The target was the nitroimidazole reductase NimA from Bacillota, a member of the pyridoxamine 5'-phosphate oxidase superfamily.

Target sequence: MRKKNREVTNPADIFSIMQACDRAVLAFNAEPAPYLLPVNMGSTFTEDGFTLYFHGATEGCKYAYLRDGATVSFEMDCHHELIADQARGYCTMDYDAVIGNGRVYEILPPAEKAAALQIIVDSHHVDEAFVYNPAAIPRTRVFKVEVNHITGKSKHSSATS

Starting minibinder sequence: GRLEELKEAVKALTAKYIAEIKENKDNKFKQRVALYKLKDRVVRIIRKYGASKEDAIELFEVMLKLLEENGVDEELIKKLKRRVKRWLRKN

The predicted pose of the binder on its target:
């Protein structure tokens, strides 16, 4: 493995991976081990940096980790392909991935919630014009991660036929 | 028929990604990511409408032909074909 060939630091390239991923896993500090929360997310990249958006937080003990300003790490990946080299007797995995950290906040104002929900829907590439039912917005909890650090990793072997 | 409707959907979807690729002609990384996403969305069409394996092959051929006709990079298309073949074997 060539470590330097896997690093993706160009923000536009990182964003393209984020837009291709359907899910992320968030990690929160907890005892005896970090708490992991899989989310369906959307993302933006602006002059202010990267932001993740997600909704549908569960009830109970999971909810305690989504306090405003909580530190979170995250990972997402896609485009996995097993590459088998029968002649040499080994295999490897091609992939695209993004890792980072930031802070989580709940979005409470209804207009901001609606905008975030639209970002999530758009990131999942709904093929038809979809408009959220306004009555559903108050029943949905919506969160963002303000990203502090982010990098990508990508491995794609040469094509073989 | 149903298959012809799906072919038109795949053509329209592929045309959108061709436009994105042309907007990013100097960024091969983004072109590859776009092509892999296109394939995933064609798979979504196949599964949503319960297309047979034979119909799935035709839908992928529509996608690939349009990409080739519009001058998408040959090495990227080769990588995409490999992923399509693997998906067909698995499914």

Nothing here rests on measurement, and every structure and effect on binding is a prediction.

The first round tried R83L, in helix 4 of the binder. Against the target, this form was predicted to perform far worse than the starting design. Arg83 had lain against target His79, hydrogen bonded to its backbone and formed a salt bridge with target Glu81. With leucine, the binder could not be placed reliably, probably because a hydrocarbon side chain can supply neither polar interaction.

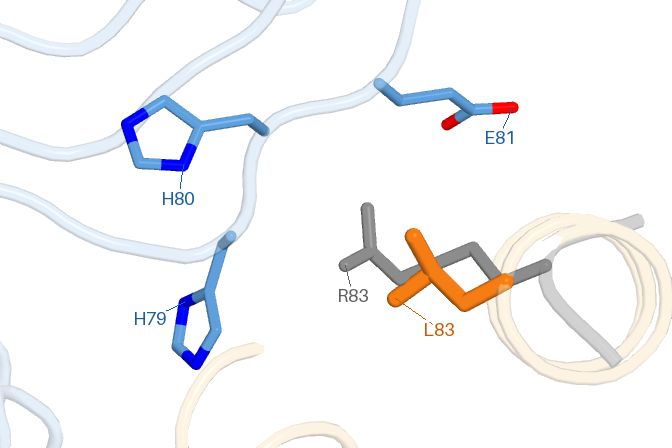
R83L beside target His79, His80 and Glu81, with the old side chain in gray, the new one in orange and target residues in blue. Here and below, any dashes link polar atoms that lie close in one sampled model; the text counts only contacts that most of the models share.

The second round brought K78P to the same helix. Relative to the running best, it was expected to bind about the same, and it was not kept. Lys78 had only grazed target Ala159, and proline made no lasting contact. Proline often disturbs a helix, but no clear cost appeared here.

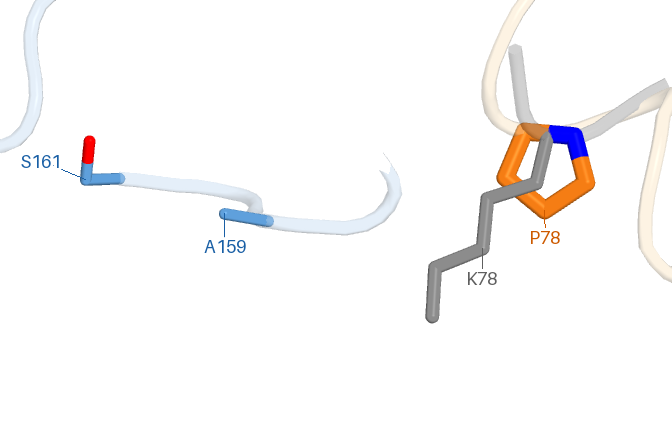
K78P with target Ala159 and Ser161.

Carrying R82E, also in helix 4, the modelled complex of round three appeared more stable, and this variant became the running best. Arg82 had formed a salt bridge with target Glu81, whereas glutamate found no steady partner. Elsewhere, binder Lys30 settled against target Ser16, while binder Lys37 and Arg83 lost their packing against target His125 and His79, respectively. These shifts do not readily explain the gain.

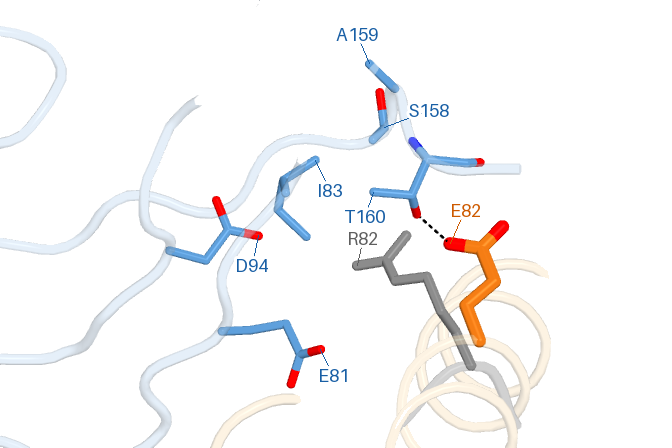
R82E with target Glu81, Ile83, Asp94 and Ala159.

Round four moved to helix 2 with K30P. For this variant, the predicted strength of binding grew, and the mutation was carried forward. Lysine had rested against target Ser16, while proline only brushed Ser16 and Asp13. A compact side chain may fit more easily against this target helix, though the contacts alone give no clear reason.

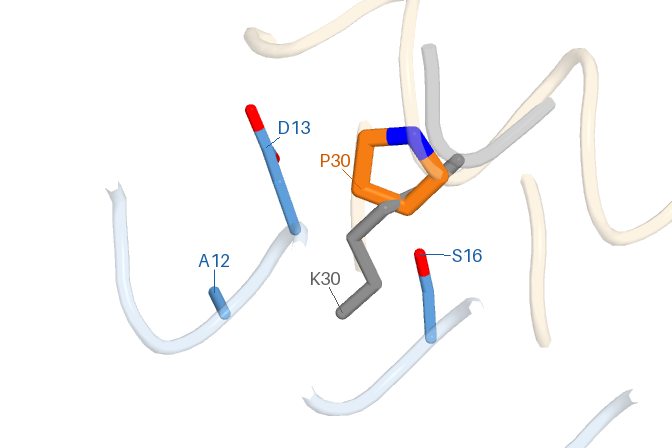
K30P facing target Ala12, Asp13 and Ser16.

What V33L did to computed binding in round five was reduce it sharply, so valine stayed. From helix 2, Val33 had leaned on target Ser16, and leucine reached Ile17 and Asp96 as well. Touching more of the target was no advantage: the longer side chain may have crowded the helices, or pressed a nonpolar group against the aspartate that paired with binder Arg32.

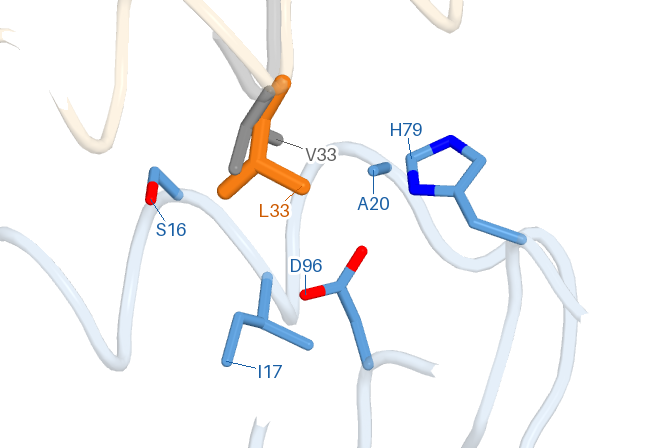
V33L among target Ser16, Ile17, Ala20, His79 and Asp96.

Round six combined Y36R and R41K, both in helix 2. In the prediction, this form performed far worse against the target than the running best, and both mutations were dropped. Tyr36 had nestled against target His79 and His156, while Arg41 had merely skimmed target Val126 and Asp127. The double mutant had no dependable binding geometry. Losing the aromatic ring seems the likelier cause, but this round could not separate the two changes.

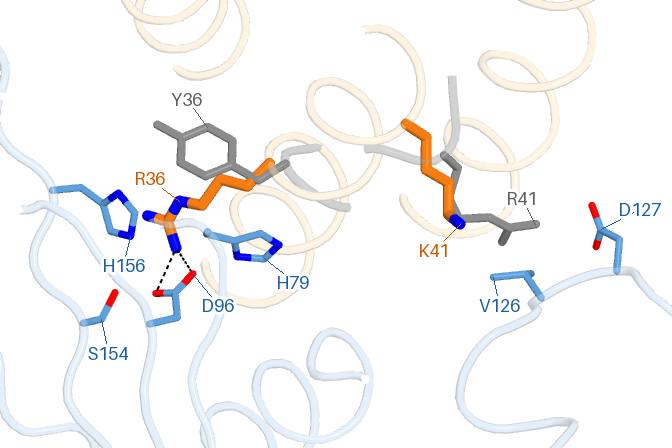
Y36R and R41K with target His79, Asp96, Val126, Asp127 and His156.

Round seven returned to helix 4 with K78E, which was predicted to bind much like the running best and was not adopted. Neither lysine nor glutamate held a contact with the target, which probably explains why reversing the charge mattered so little.

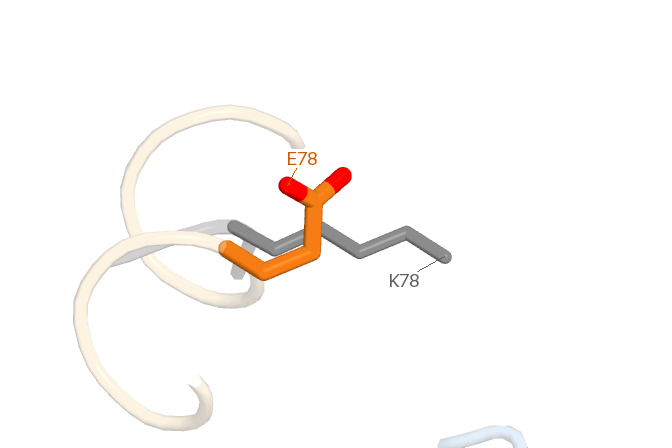
K78E, with no target residue near enough to draw.

With F29K in helix 2, the modelled complex of round eight appeared far less stable than the running best, so phenylalanine remained. Phe29 had fitted among target Val8, Asp13, Ile17 and Ser154, and the lysine variant found no convincing position on the target. This partly hydrophobic patch presumably suits a broad ring much better than a flexible side chain whose charge needs water.

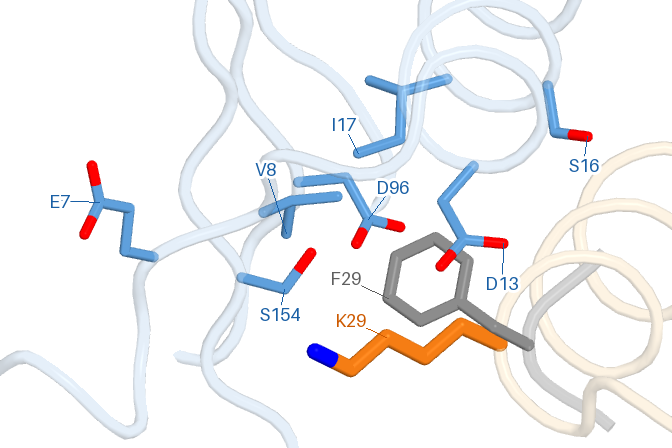
F29K among target Val8, Asp13, Ile17 and Ser154.

For D40E, made farther along helix 2 in round nine, the computed strength of binding rose, giving a new running best. Aspartate had scarcely reached target His79, but glutamate, longer by one methylene, lay against it. Binder Lys37 also rearranged, trading its hydrogen bond to the backbone of target Gln19 for one to that of Ala20. It further gained a salt bridge with target Asp22 and a backbone hydrogen bond to His79. Since the charge was unchanged, the benefit plausibly came from extra reach and the accompanying polar contacts.

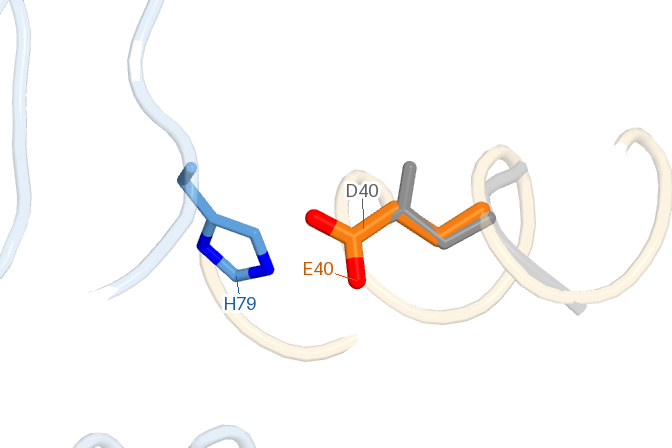
D40E next to target His79.

Round ten tried Y17Q in helix 1, which did essentially nothing to predicted binding and was left behind. Tyrosine had made only glancing contact with target His125, and glutamine had no regular partner. Binder Lys37 returned to the backbone of target Gln19, giving up its bonds to Ala20 and Asp22. That this cost so little suggests the exact arrangement of Lys37 was not decisive.

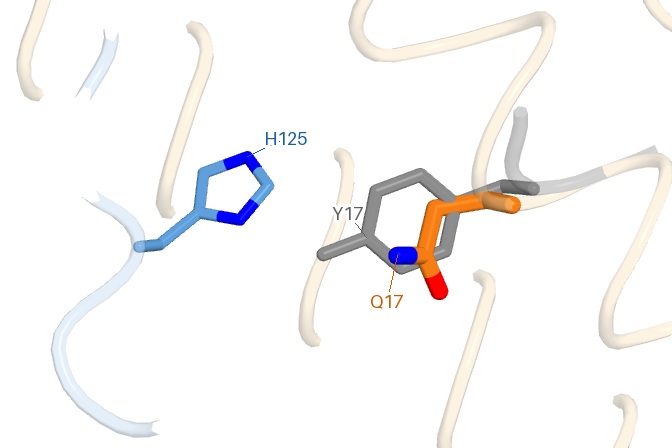
Y17Q near target His125.

Round eleven introduced Y36K in helix 2. Against the target, this form was computed to fare much worse than the running best, and tyrosine was retained. Lysine still lay against target His79 and made a new salt bridge with target Asp96, but the packing against target His156 disappeared, as did the hydrogen bond from binder Arg32 to that histidine. An added charge pair apparently could not replace the ring, a reading consistent with the earlier variant containing Y36R.

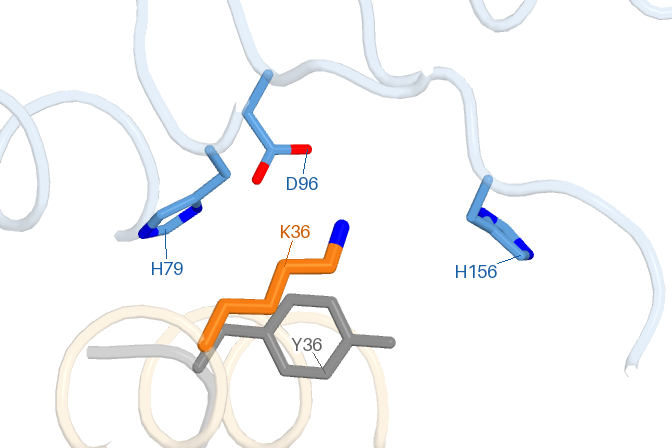
Y36K with target His79, Asp96 and His156.

In round twelve, P30L in helix 2 was expected to bind far worse than the running best, and it was discarded. Proline by then sat against target Ser16, and leucine did likewise. The losses lay farther along the helix, where binder Lys37 gave up its backbone hydrogen bond to target His79 and binder Glu40 lost its packing there. Leucine may have nudged the whole helix out of position.

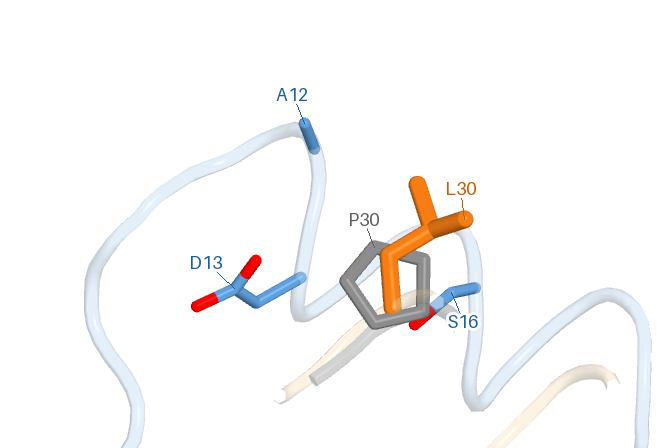
P30L facing target Ala12, Asp13 and Ser16.

Round thirteen paired E5M in helix 1 with P30I in helix 2. Carrying both, the predicted complex appeared more stable, and this design became the running best. Position 5 held no contact with the target as either glutamate or methionine. Isoleucine kept the contact with target Ser16 and added one with Ala12. Branching close to the backbone, it may fit where leucine and lysine fitted less well. That makes P30I the more plausible contributor, although neither mutation was tested alone.

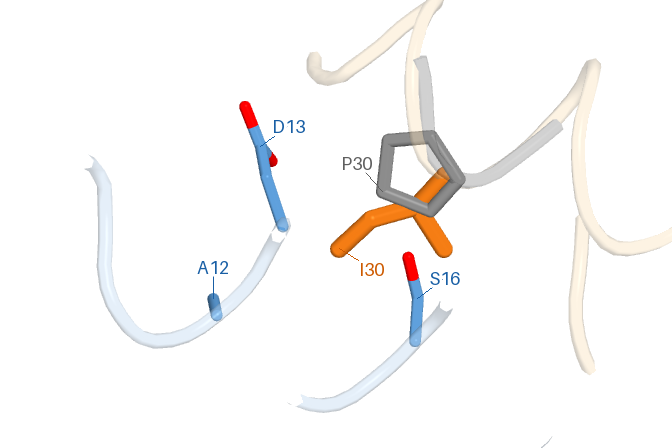
P30I facing target Ala12, Asp13 and Ser16.

For E74P, in round fourteen, the predicted strength of binding stayed about level, and the running best was unchanged. Neither residue at this helix 4 position engaged the target consistently, so there was probably little at the interface to gain or lose.

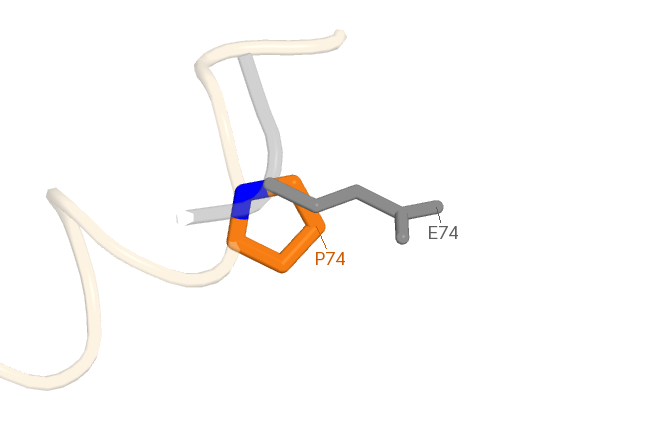
E74P, with no target residue close enough to show.

What R32E did to modelled binding in round fifteen was reduce it greatly, and arginine was kept. From helix 2, Arg32 had formed a salt bridge with target Asp96 while lying against target His156 and hydrogen bonding to it. Glutamate preserved the histidine contacts but lost the salt bridge, and a new one between binder Arg83 and target Asp94 did not compensate. The likely trouble was that attraction to Asp96 had become repulsion.

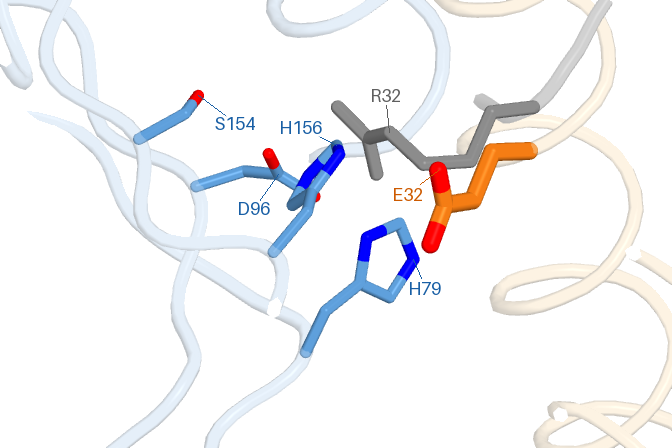
R32E with target His79, Asp96, Ser154 and His156.

The best design overall came from round thirteen and carried E5M, K30I (by way of proline), D40E and R82E. It was predicted to bind far better than the starting design, with a confidently modelled interface.

Final sequence: GRLEMLKEAVKALTAKYIAEIKENKDNKFIQRVALYKLKERVVRIIRKYGASKEDAIELFEVMLKLLEENGVDEELIKKLKERVKRWLRKN

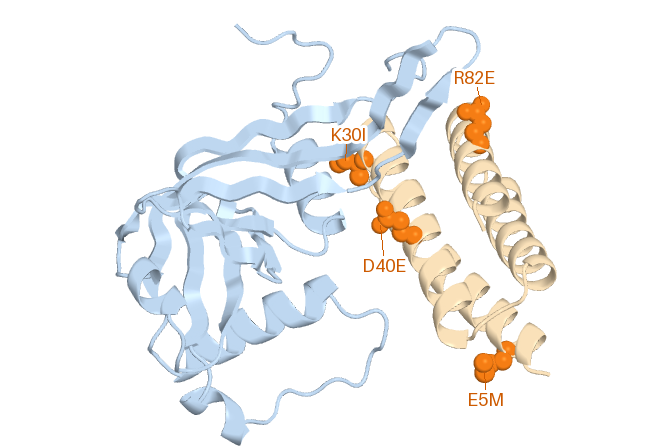
The whole final complex, with the target in pale blue, the binder in pale orange and side chains that differ from the start as orange spheres.

Taken together, the predictions favored a binder that laid helix 2 across the target and supported it with arginines from helix 4. They favored aromatic rings at binder positions 29 and 36, the first against target Val8 and Ile17, the second against target His79 and His156. Facing the target helix around Ser16, compact nonpolar side chains did best: valine at 33, and proline or, alongside E5M, isoleucine at 30.

Among charged residues, the predictions favored binder Arg32 opposite target Asp96, binder Arg83 opposite target Glu81 and the His79 backbone, and a glutamate at 40 long enough to reach His79. Glutamate was also preferred to arginine at 82, for unclear reasons. In the final model, binder Lys37 and Arg44 paired with target Asp22, and binder Arg86 with target Glu81, while binder Asn27 hydrogen bonded to target Asp13, though none of these was mutated.

The changes to avoid, by these predictions, were leucine at binder positions 30, 33 or 83, a basic residue in place of either interface ring, and an acidic one at 32. The substitutions tried at 17, 74 and 78, which had little or no contact with the target, made little difference.